A tryptophan on a helix is the most distinctive residue of this site on an Arm DNA-binding domain-containing protein. The site also includes a second helix and several arginines, and the binder is an antibody Fv.

The target sequence: MIELSNRPTRAKRIVVVQLKDKKPEPFRTCPEIYLKYDKEKIGICLNALWNALAKDGCYENKKCKISYQNIEQLKTLVWE

The starting Fv: VH: EVQLVESGGGLVQPGGSLRLSCAASGFTFSNNIMSWVRQAPGKGLEWVSVISDGGKTNYADSVKGRFTISRHNSKNTLYLQMNSLRAEDTAVYYCARGFSYLDVWGQGTTVTVSS VL: DIVMTQSPSFLSASVGDRVTITCRASQGNPDNDLAWYQQKPGKAPKLLIYAATELDSGVPSRFSGSGSGTEFTLTISSLQPEDFATYYCQQSGSNLTATFGQGTKLEIK

This is the structural model for those sequences.
Amino acid sequence: MIELSNRPTRAKRIVVVQLKDKKPEPFRTCPEIYLKYDKEKIGICLNALWNALAKDGCYENKKCKISYQNIEQLKTLVWE
Amino acid sequence: EVQLVESGGGLVQPGGSLRLSCAASGFTFSNNIMSWVRQAPGKGLEWVSVISDGGKTNYADSVKGRFTISRHNSKNTLYLQMNSLRAEDTAVYYCARGFSYLDVWGQGTTVTVSS
Amino acid sequence: DIVMTQSPSFLSASVGDRVTITCRASQGNPDNDLAWYQQKPGKAPKLLIYAATELDSGVPSRFSGSGSGTEFTLTISSLQPEDFATYYCQQSGSNLTATFGQGTKLEIK
């Protein structure tokens, strides 16, 4: 569940994590993902994720999809 | 109005303990990552610890094993338990919202560790 | 831990001057998630800039941030008397620790 109305939305760019069979979840930055989920849950370490997102803006594995988004795109995402 | 108010600072002897509190208001505390940052007299800022909205914690090496960050979400309160205090822990301690960037700061509470 | 080095450590300038403060990181952060803070004597720090370039709400437009990778700058386009303060940069590392630069003290002539 994304709680845009309950958090300060100061960044133009955010990172969205969608764990398999879960709703997309926004984070302000990549390090803040790893304050909630460990590497085993995400399936990639922070340094490798950073490099993947820097190259492609997105990353996907068996456990999740992760991408940079802007705040306005979150309002159009399909929620499960 | 978003506010963070620290308390619990004081004078303590080396080897002693203190517990700092930070009362949060004006935002949904339970959804937010929180940090402690300290500043020794005349020195720069030093990040001390973080606790996520899910309760995962991390610490600067200088305090690991001695300090414990915790939170009580229904009381909108962040805590820092400081044990085995040393002279170099003397600082103003700030409560702050966030980790990668700290967008709300309290005014700080002063901890002095001296014989 | 990422080591953050600011230059200069001390700066004296006149009202109206353009001021630039540099922050160098020992490792690149692909997010460019660098923050700048202003701290006036006896006060708590205040966020000026996040994500290297984004002004926090209420920050005067004379402040701007730039840079990427390992080198970042904070610029004050026309220095005002109220800008006398110490400025800190900050970034987080892959070990989930945060690091501040040592600070740049700006005095107004």

All structures and binding effects here come from model predictions, and experiments might show something different. Numbering runs sequentially along each chain rather than by an antibody convention. Binder residues are marked heavy or light, and unmarked residues belong to the target.

At the outset, heavy Ile33, Val50, Ser52 and Phe99 gather around the target's helical Leu35, while CDR-L1 lies against Trp50. Each design is built on, and compared with, the best so far, called the reference.

Heavy Asn31→Glu, in CDR-H1, leaves predicted binding about the same. The asparagine only grazes Arg7, and the glutamate finds no steady partner despite its complementary charge.

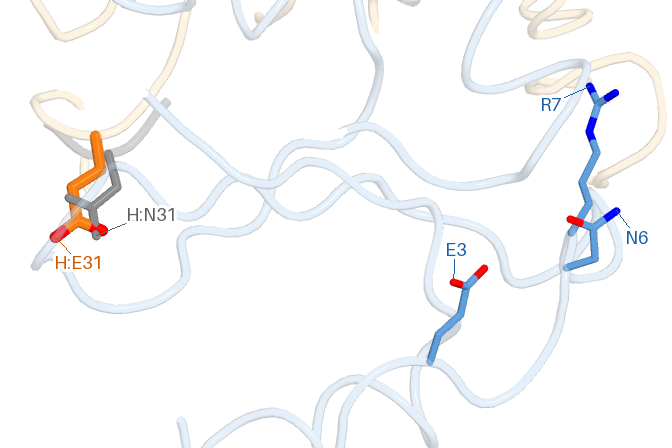
Heavy Asn31→Glu near Glu3, Asn6 and Arg7, with the old side chain gray, the new one orange and target residues blue. Dashes in these pictures mark polar contacts in a single prediction; the discussion ignores those that don't recur across predictions.

Heavy Asn32→Gly/Ser100→Asn/Tyr101→Gly, spanning CDR-H1 and CDR-H3, makes little difference to the calculation. Hydrogen bonds to Arg28, Thr29 and Glu32 disappear. New contacts may compensate, including a salt bridge from heavy Lys56 to Asp38 and a backbone hydrogen bond from light Pro30 to Arg13.

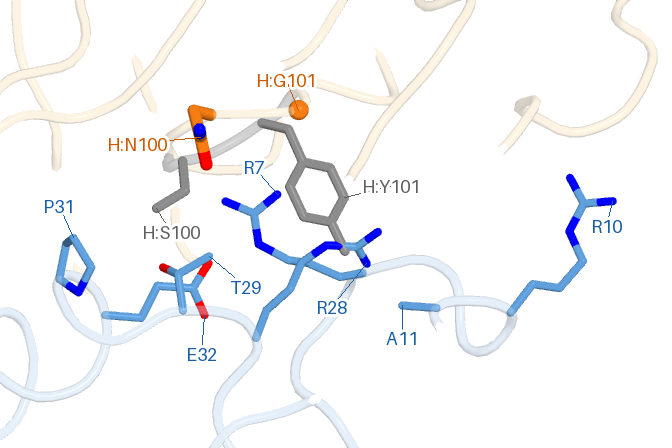
Heavy Ser100→Asn/Tyr101→Gly with target Arg28, Thr29 and Glu32.

With heavy Arg97→Asn in CDR-H3, the prediction is essentially unchanged. Packing against Pro8 is lost while heavy Asn32 settles against Arg7, apparently an even trade along this target loop.

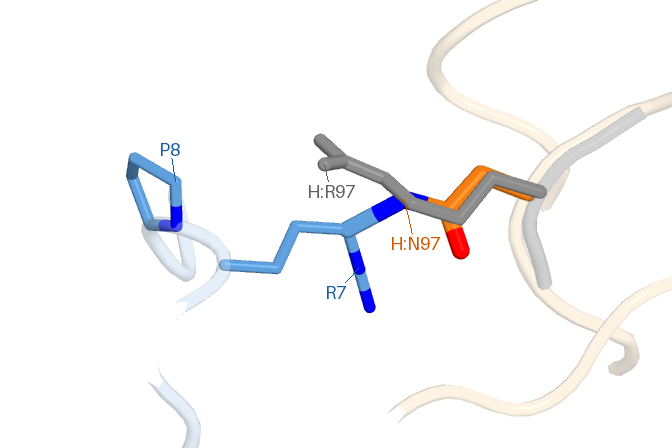
Heavy Arg97→Asn beside target Arg7 and Pro8.

Heavy Phe99→Gln, also in CDR-H3, is predicted to bind worse. The ring rests on both Glu32 and Leu35, whereas glutamine keeps only Leu35, and heavy Ser100 loses its hydrogen bond to Thr29. A flexible polar side chain probably covers this helix less well than an aromatic face.

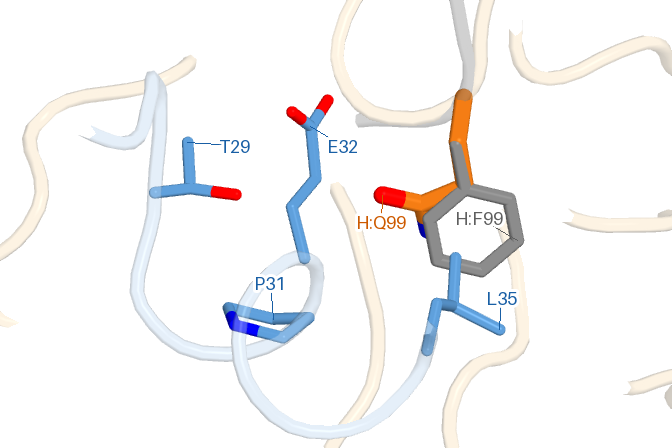
Heavy Phe99→Gln with target Pro31, Glu32 and Leu35.

Heavy Asn31→Glu/Gly54→Val with light Ser92→Asn is favored by the calculation and becomes the reference. In CDR-H2, valine reaches Lys36 where glycine had no steady contact. In CDR-L3, asparagine packs against Pro31, which serine only brushed. This added packing may outweigh the lost salt bridge between light Asp31 and Arg13. The glutamate was neutral alone, but neither of the other replacements can be singled out.

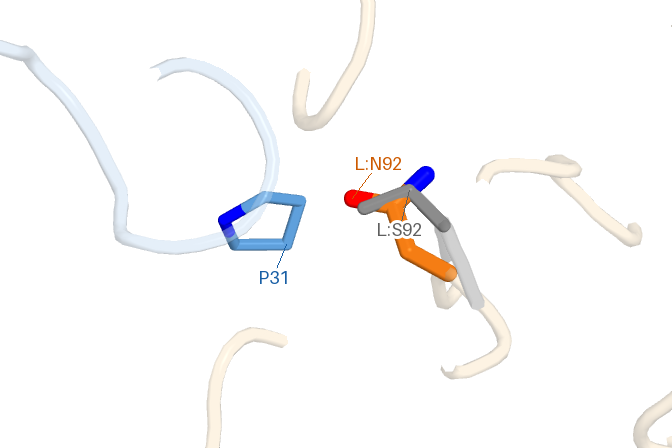
Light Ser92→Asn beside target Pro31.

Heavy Tyr101→Val with light Leu96→Phe gives a poorer predicted binder. In CDR-L3, phenylalanine keeps Pro31 and Tyr34 and adds Leu46, but light Asn92 comes away from Pro31. The heavy-chain replacement gives up a backbone hydrogen bond to Arg28 and the tyrosine's packing on Arg28 and Thr29. Either change could be responsible.

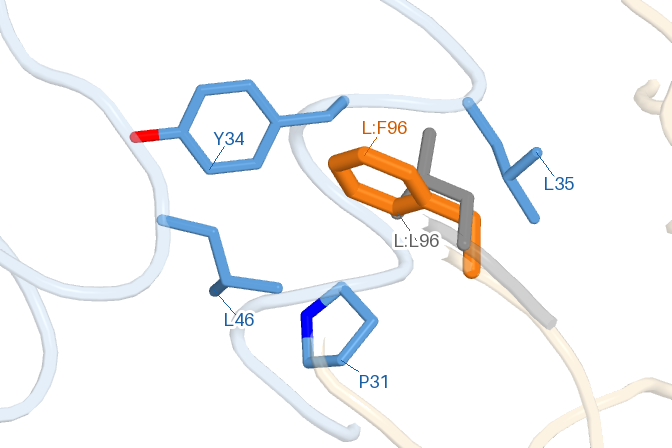
Light Leu96→Phe among target Pro31, Tyr34, Leu35 and Leu46.

Light Asp31→Glu/Asp33→Glu, in CDR-L1, is computed to be level with the reference. Light Glu31 keeps the bonds to Arg13 and Trp50, adds one to the Cys30 backbone and extends to Thr29 and Tyr68, while light Glu33 stays on Thr29. The contacts do not explain why nothing is gained.

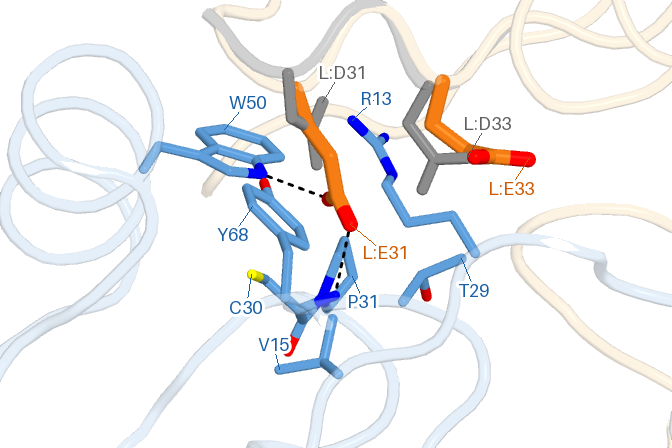
Light Asp31→Glu/Asp33→Glu with target Thr29, Cys30, Trp50 and Tyr68.

Heavy Val54→Gly with light Asp31→Glu/Leu96→Met is predicted to bind far worse. The glutamate behaves as in the preceding design, methionine adds a contact with Leu35, and glycine forfeits the packing on Lys36. Suspicion falls on the missing valine or the more flexible methionine, though neither is tested alone.

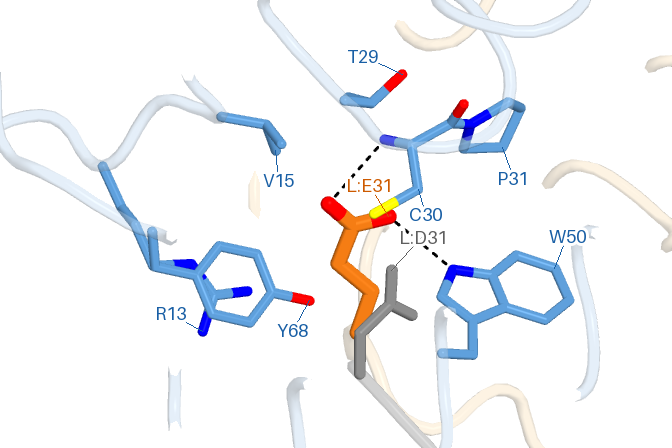
Light Asp31→Glu with target Arg13, Cys30, Trp50 and Tyr68.

Heavy Ser52→Trp/Asp103→Pro, in CDR-H2 and CDR-H3, is disfavored by the calculation. The serine's hydrogen bond to the Leu35 backbone and the aspartate's salt bridge to Arg28 both go. The antibody docks differently, with tryptophan on Asp38 and proline on Leu35, perhaps because the old arrangement cannot accommodate the bulky ring or the constrained backbone.

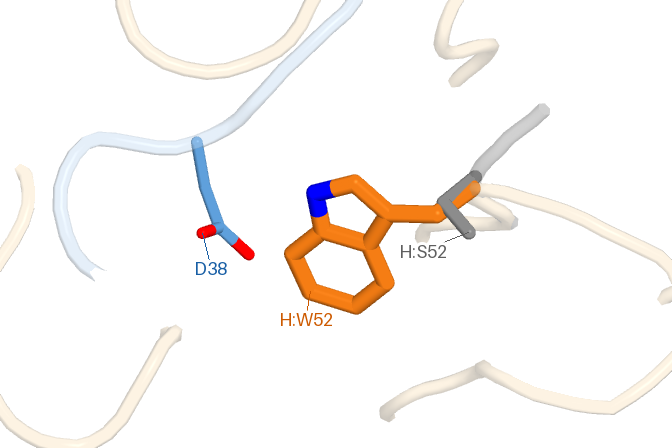
Heavy Ser52→Trp near target Asp38, with the old binder laid onto the new pose.

Light Asp56→Glu/Ser94→Pro yields a better predicted binder, and both replacements pass into the reference. Neither acid has a steady contact from its place in CDR-L2. In CDR-L3, proline sits against Asn47 and Trp50, which serine merely skimmed, and its ring plausibly supplies nonpolar surface while stiffening the loop. Hydrogen bonds also form elsewhere to Arg28, Glu32 and Asn47, so the credit remains shared.

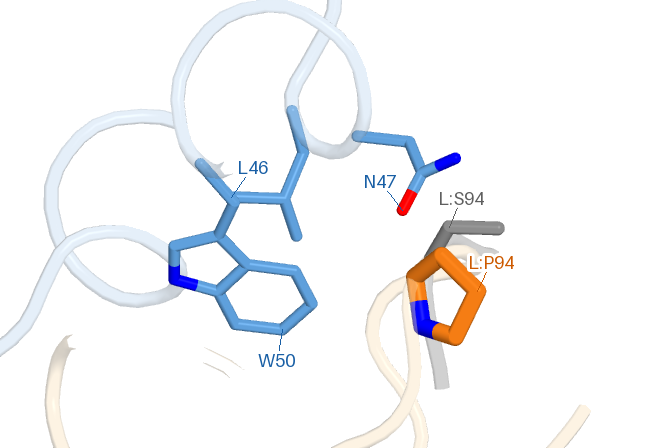
Light Ser94→Pro with target Leu46, Asn47 and Trp50.

Heavy Ile33→Val/Tyr101→Arg with light Asp31→Arg is strongly disfavored by the calculation. The shorter valine in CDR-H1 loses Leu35, and heavy Arg101 brings positive charge close to Arg28. Light Arg31 bonds to Asn47 but abandons the aspartate's hydrogen bonds, which in this reference reach Arg13, Cys30, Trp50 and Tyr68. The antibody shifts, and both repulsion and lost contacts probably contribute.

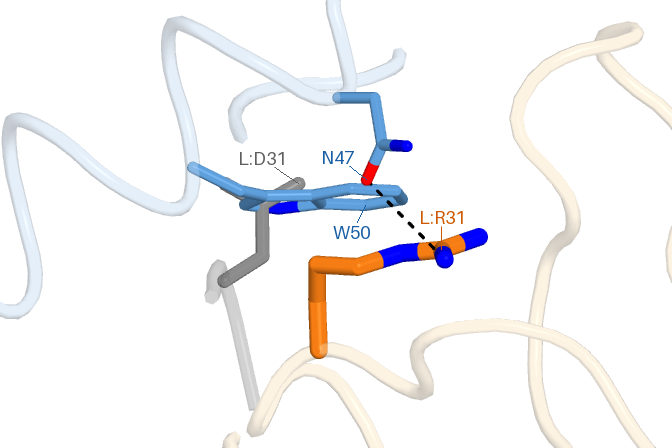
Light Asp31→Arg near target Asn47 and Trp50, with the old binder superposed on the new pose.

For heavy Val50→Ile with light Glu54→Arg/Asn92→Val, predicted binding is much worse. The isoleucine and valine preserve contacts with Leu35 and Pro31, respectively. In CDR-L2, arginine replaces an unengaged glutamate and bonds to the Ala11 backbone, but presses against Arg13. Repulsion between the arginines is a likely cause, although it is not isolated.

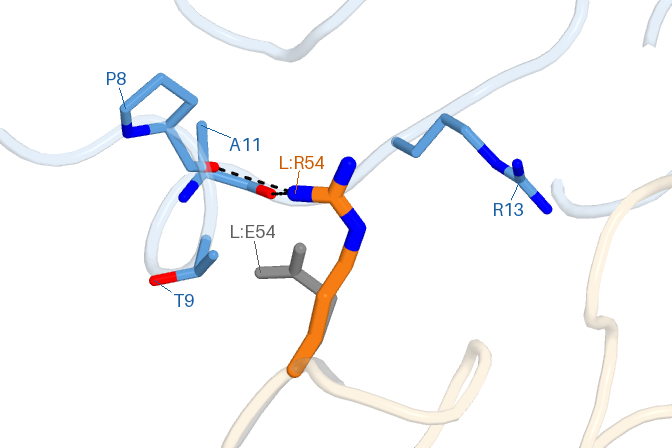
Light Glu54→Arg near target Ala11 and Arg13, with the old binder overlaid on the new pose.

Heavy Asp53→Glu, in CDR-H2, is predicted to bind better and is carried forward as the reference. Aspartate has no steady partner, whereas glutamate forms a salt bridge with Arg7. The charge is the same, so the gain probably comes from the reach of one extra methylene group.

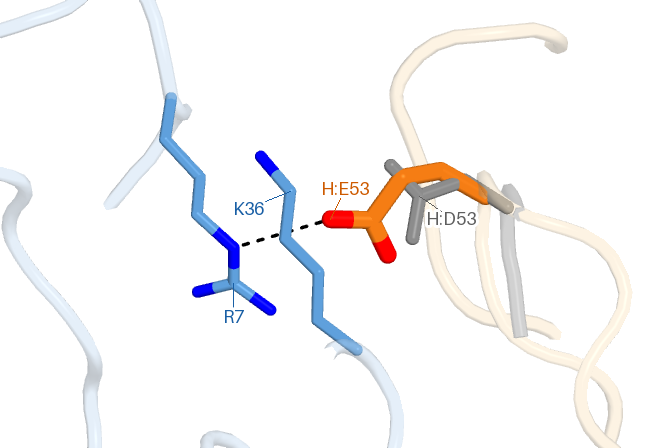
Heavy Asp53→Glu with target Arg7 and Lys36.

Light Asp31→Glu on its own makes a poorer predicted binder. Most contacts survive, but the backbone and side-chain hydrogen bonds to Tyr68 do not. The earlier reference lacked those bonds, which may be why this replacement was tolerated there alongside light Asp33→Glu.

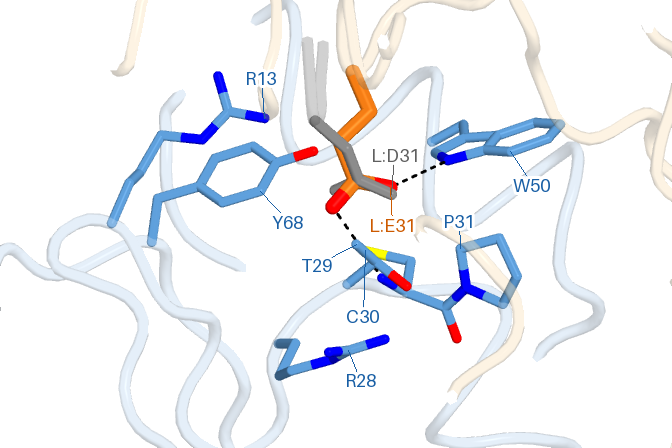
Light Asp31→Glu among target Thr29, Cys30, Trp50 and Tyr68.

Heavy Phe99→Glu/Ser100→Gly sharply worsens predicted binding. Glutamate bonds to Thr29 but places a negative charge next to Glu32. Glycine drops the serine's hydrogen bonds to Thr29 and Glu32, and salt bridges to Arg7 and Arg10 vanish elsewhere. An earlier design tolerated losing the serine's bonds, so the acid is the likelier cause.

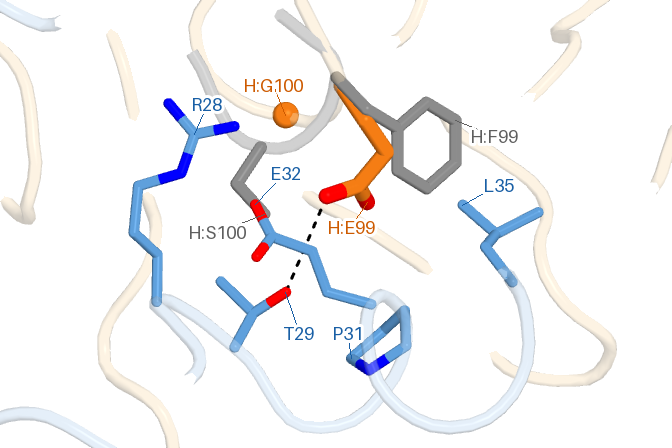
Heavy Phe99→Glu/Ser100→Gly with target Thr29, Glu32 and Leu35.

Light Pro30→Gly, in CDR-L1, is disfavored by the calculation. Proline nestles among Trp50, Leu53, Ala54 and Tyr68, with its backbone bonded to Arg13. Glycine makes only glancing contact with the two aromatic residues, so it seems to leave this nonpolar patch unfilled and may also loosen the loop.

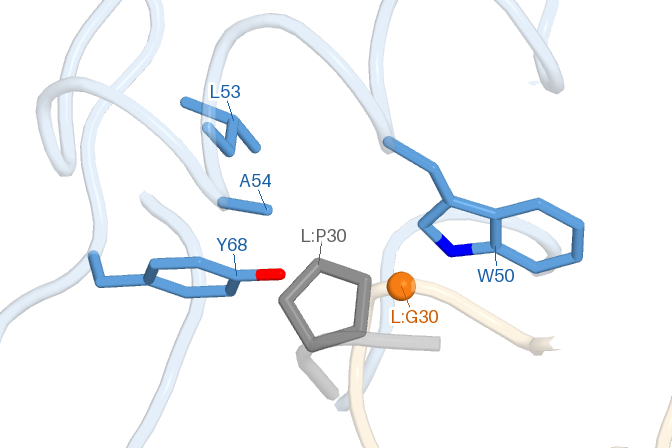
Light Pro30→Gly with target Trp50, Leu53, Ala54 and Tyr68.

Heavy Glu31→Ser has no appreciable predicted effect, and the reference stands. The glutamate's packing against Pro8 fades to a faint touch. As with the earlier exchange of asparagine, the choice of side chain here appears to matter little.

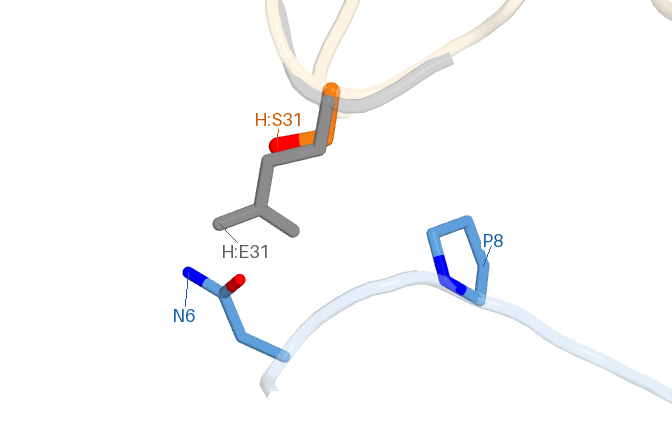
Heavy Glu31→Ser near target Asn6 and Pro8.

The best design overall carries heavy Asn31→Glu/Asp53→Glu/Gly54→Val and light Asp56→Glu/Ser92→Asn/Ser94→Pro. It is predicted to bind far better than the starting Fv, and its interface is modelled with confidence.

Its sequence: VH: EVQLVESGGGLVQPGGSLRLSCAASGFTFSENIMSWVRQAPGKGLEWVSVISEVGKTNYADSVKGRFTISRHNSKNTLYLQMNSLRAEDTAVYYCARGFSYLDVWGQGTTVTVSS VL: DIVMTQSPSFLSASVGDRVTITCRASQGNPDNDLAWYQQKPGKAPKLLIYAATELESGVPSRFSGSGSGTEFTLTISSLQPEDFATYYCQQNGPNLTATFGQGTKLEIK

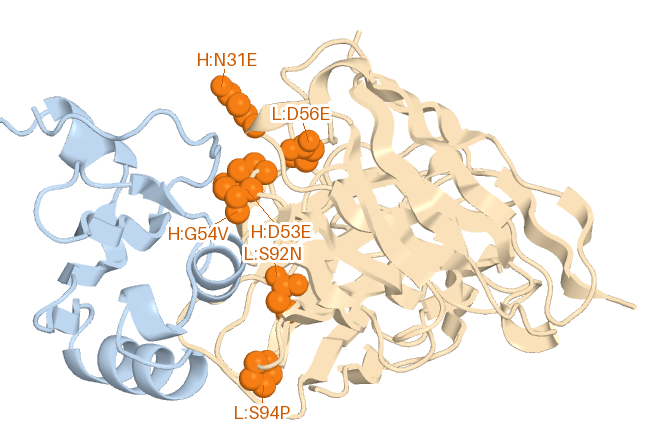
The final complex, with the target pale blue, the binder pale orange and side chains that differ from the start as orange spheres.

The predictions favor a binder that packs closely on both helices. Around Trp50 and Tyr68, they favor the compact ring of light Pro30 and the short, hydrogen-bonding side chain of light Asp31. Around Leu35, they favor aromatic heavy Phe99, accompanied by aliphatic heavy Ile33 and Val50 and small, polar heavy Ser52. Heavy Val54, light Asn92 and light Pro94 extend the packing to Lys36, Pro31 and Trp50, respectively, though each is supported only in combination with other replacements.

Toward the target's arginines, the predictions favor acids long enough to reach, most clearly heavy Glu53 at Arg7. In the final model, heavy Asp103 and light Glu56 also pair with Arg10. The disfavored designs suggest avoiding positive charge beside Arg13 or Arg28, negative charge beside Glu32, bulk at heavy position 52, and glycine in place of light Pro30 or heavy Val54.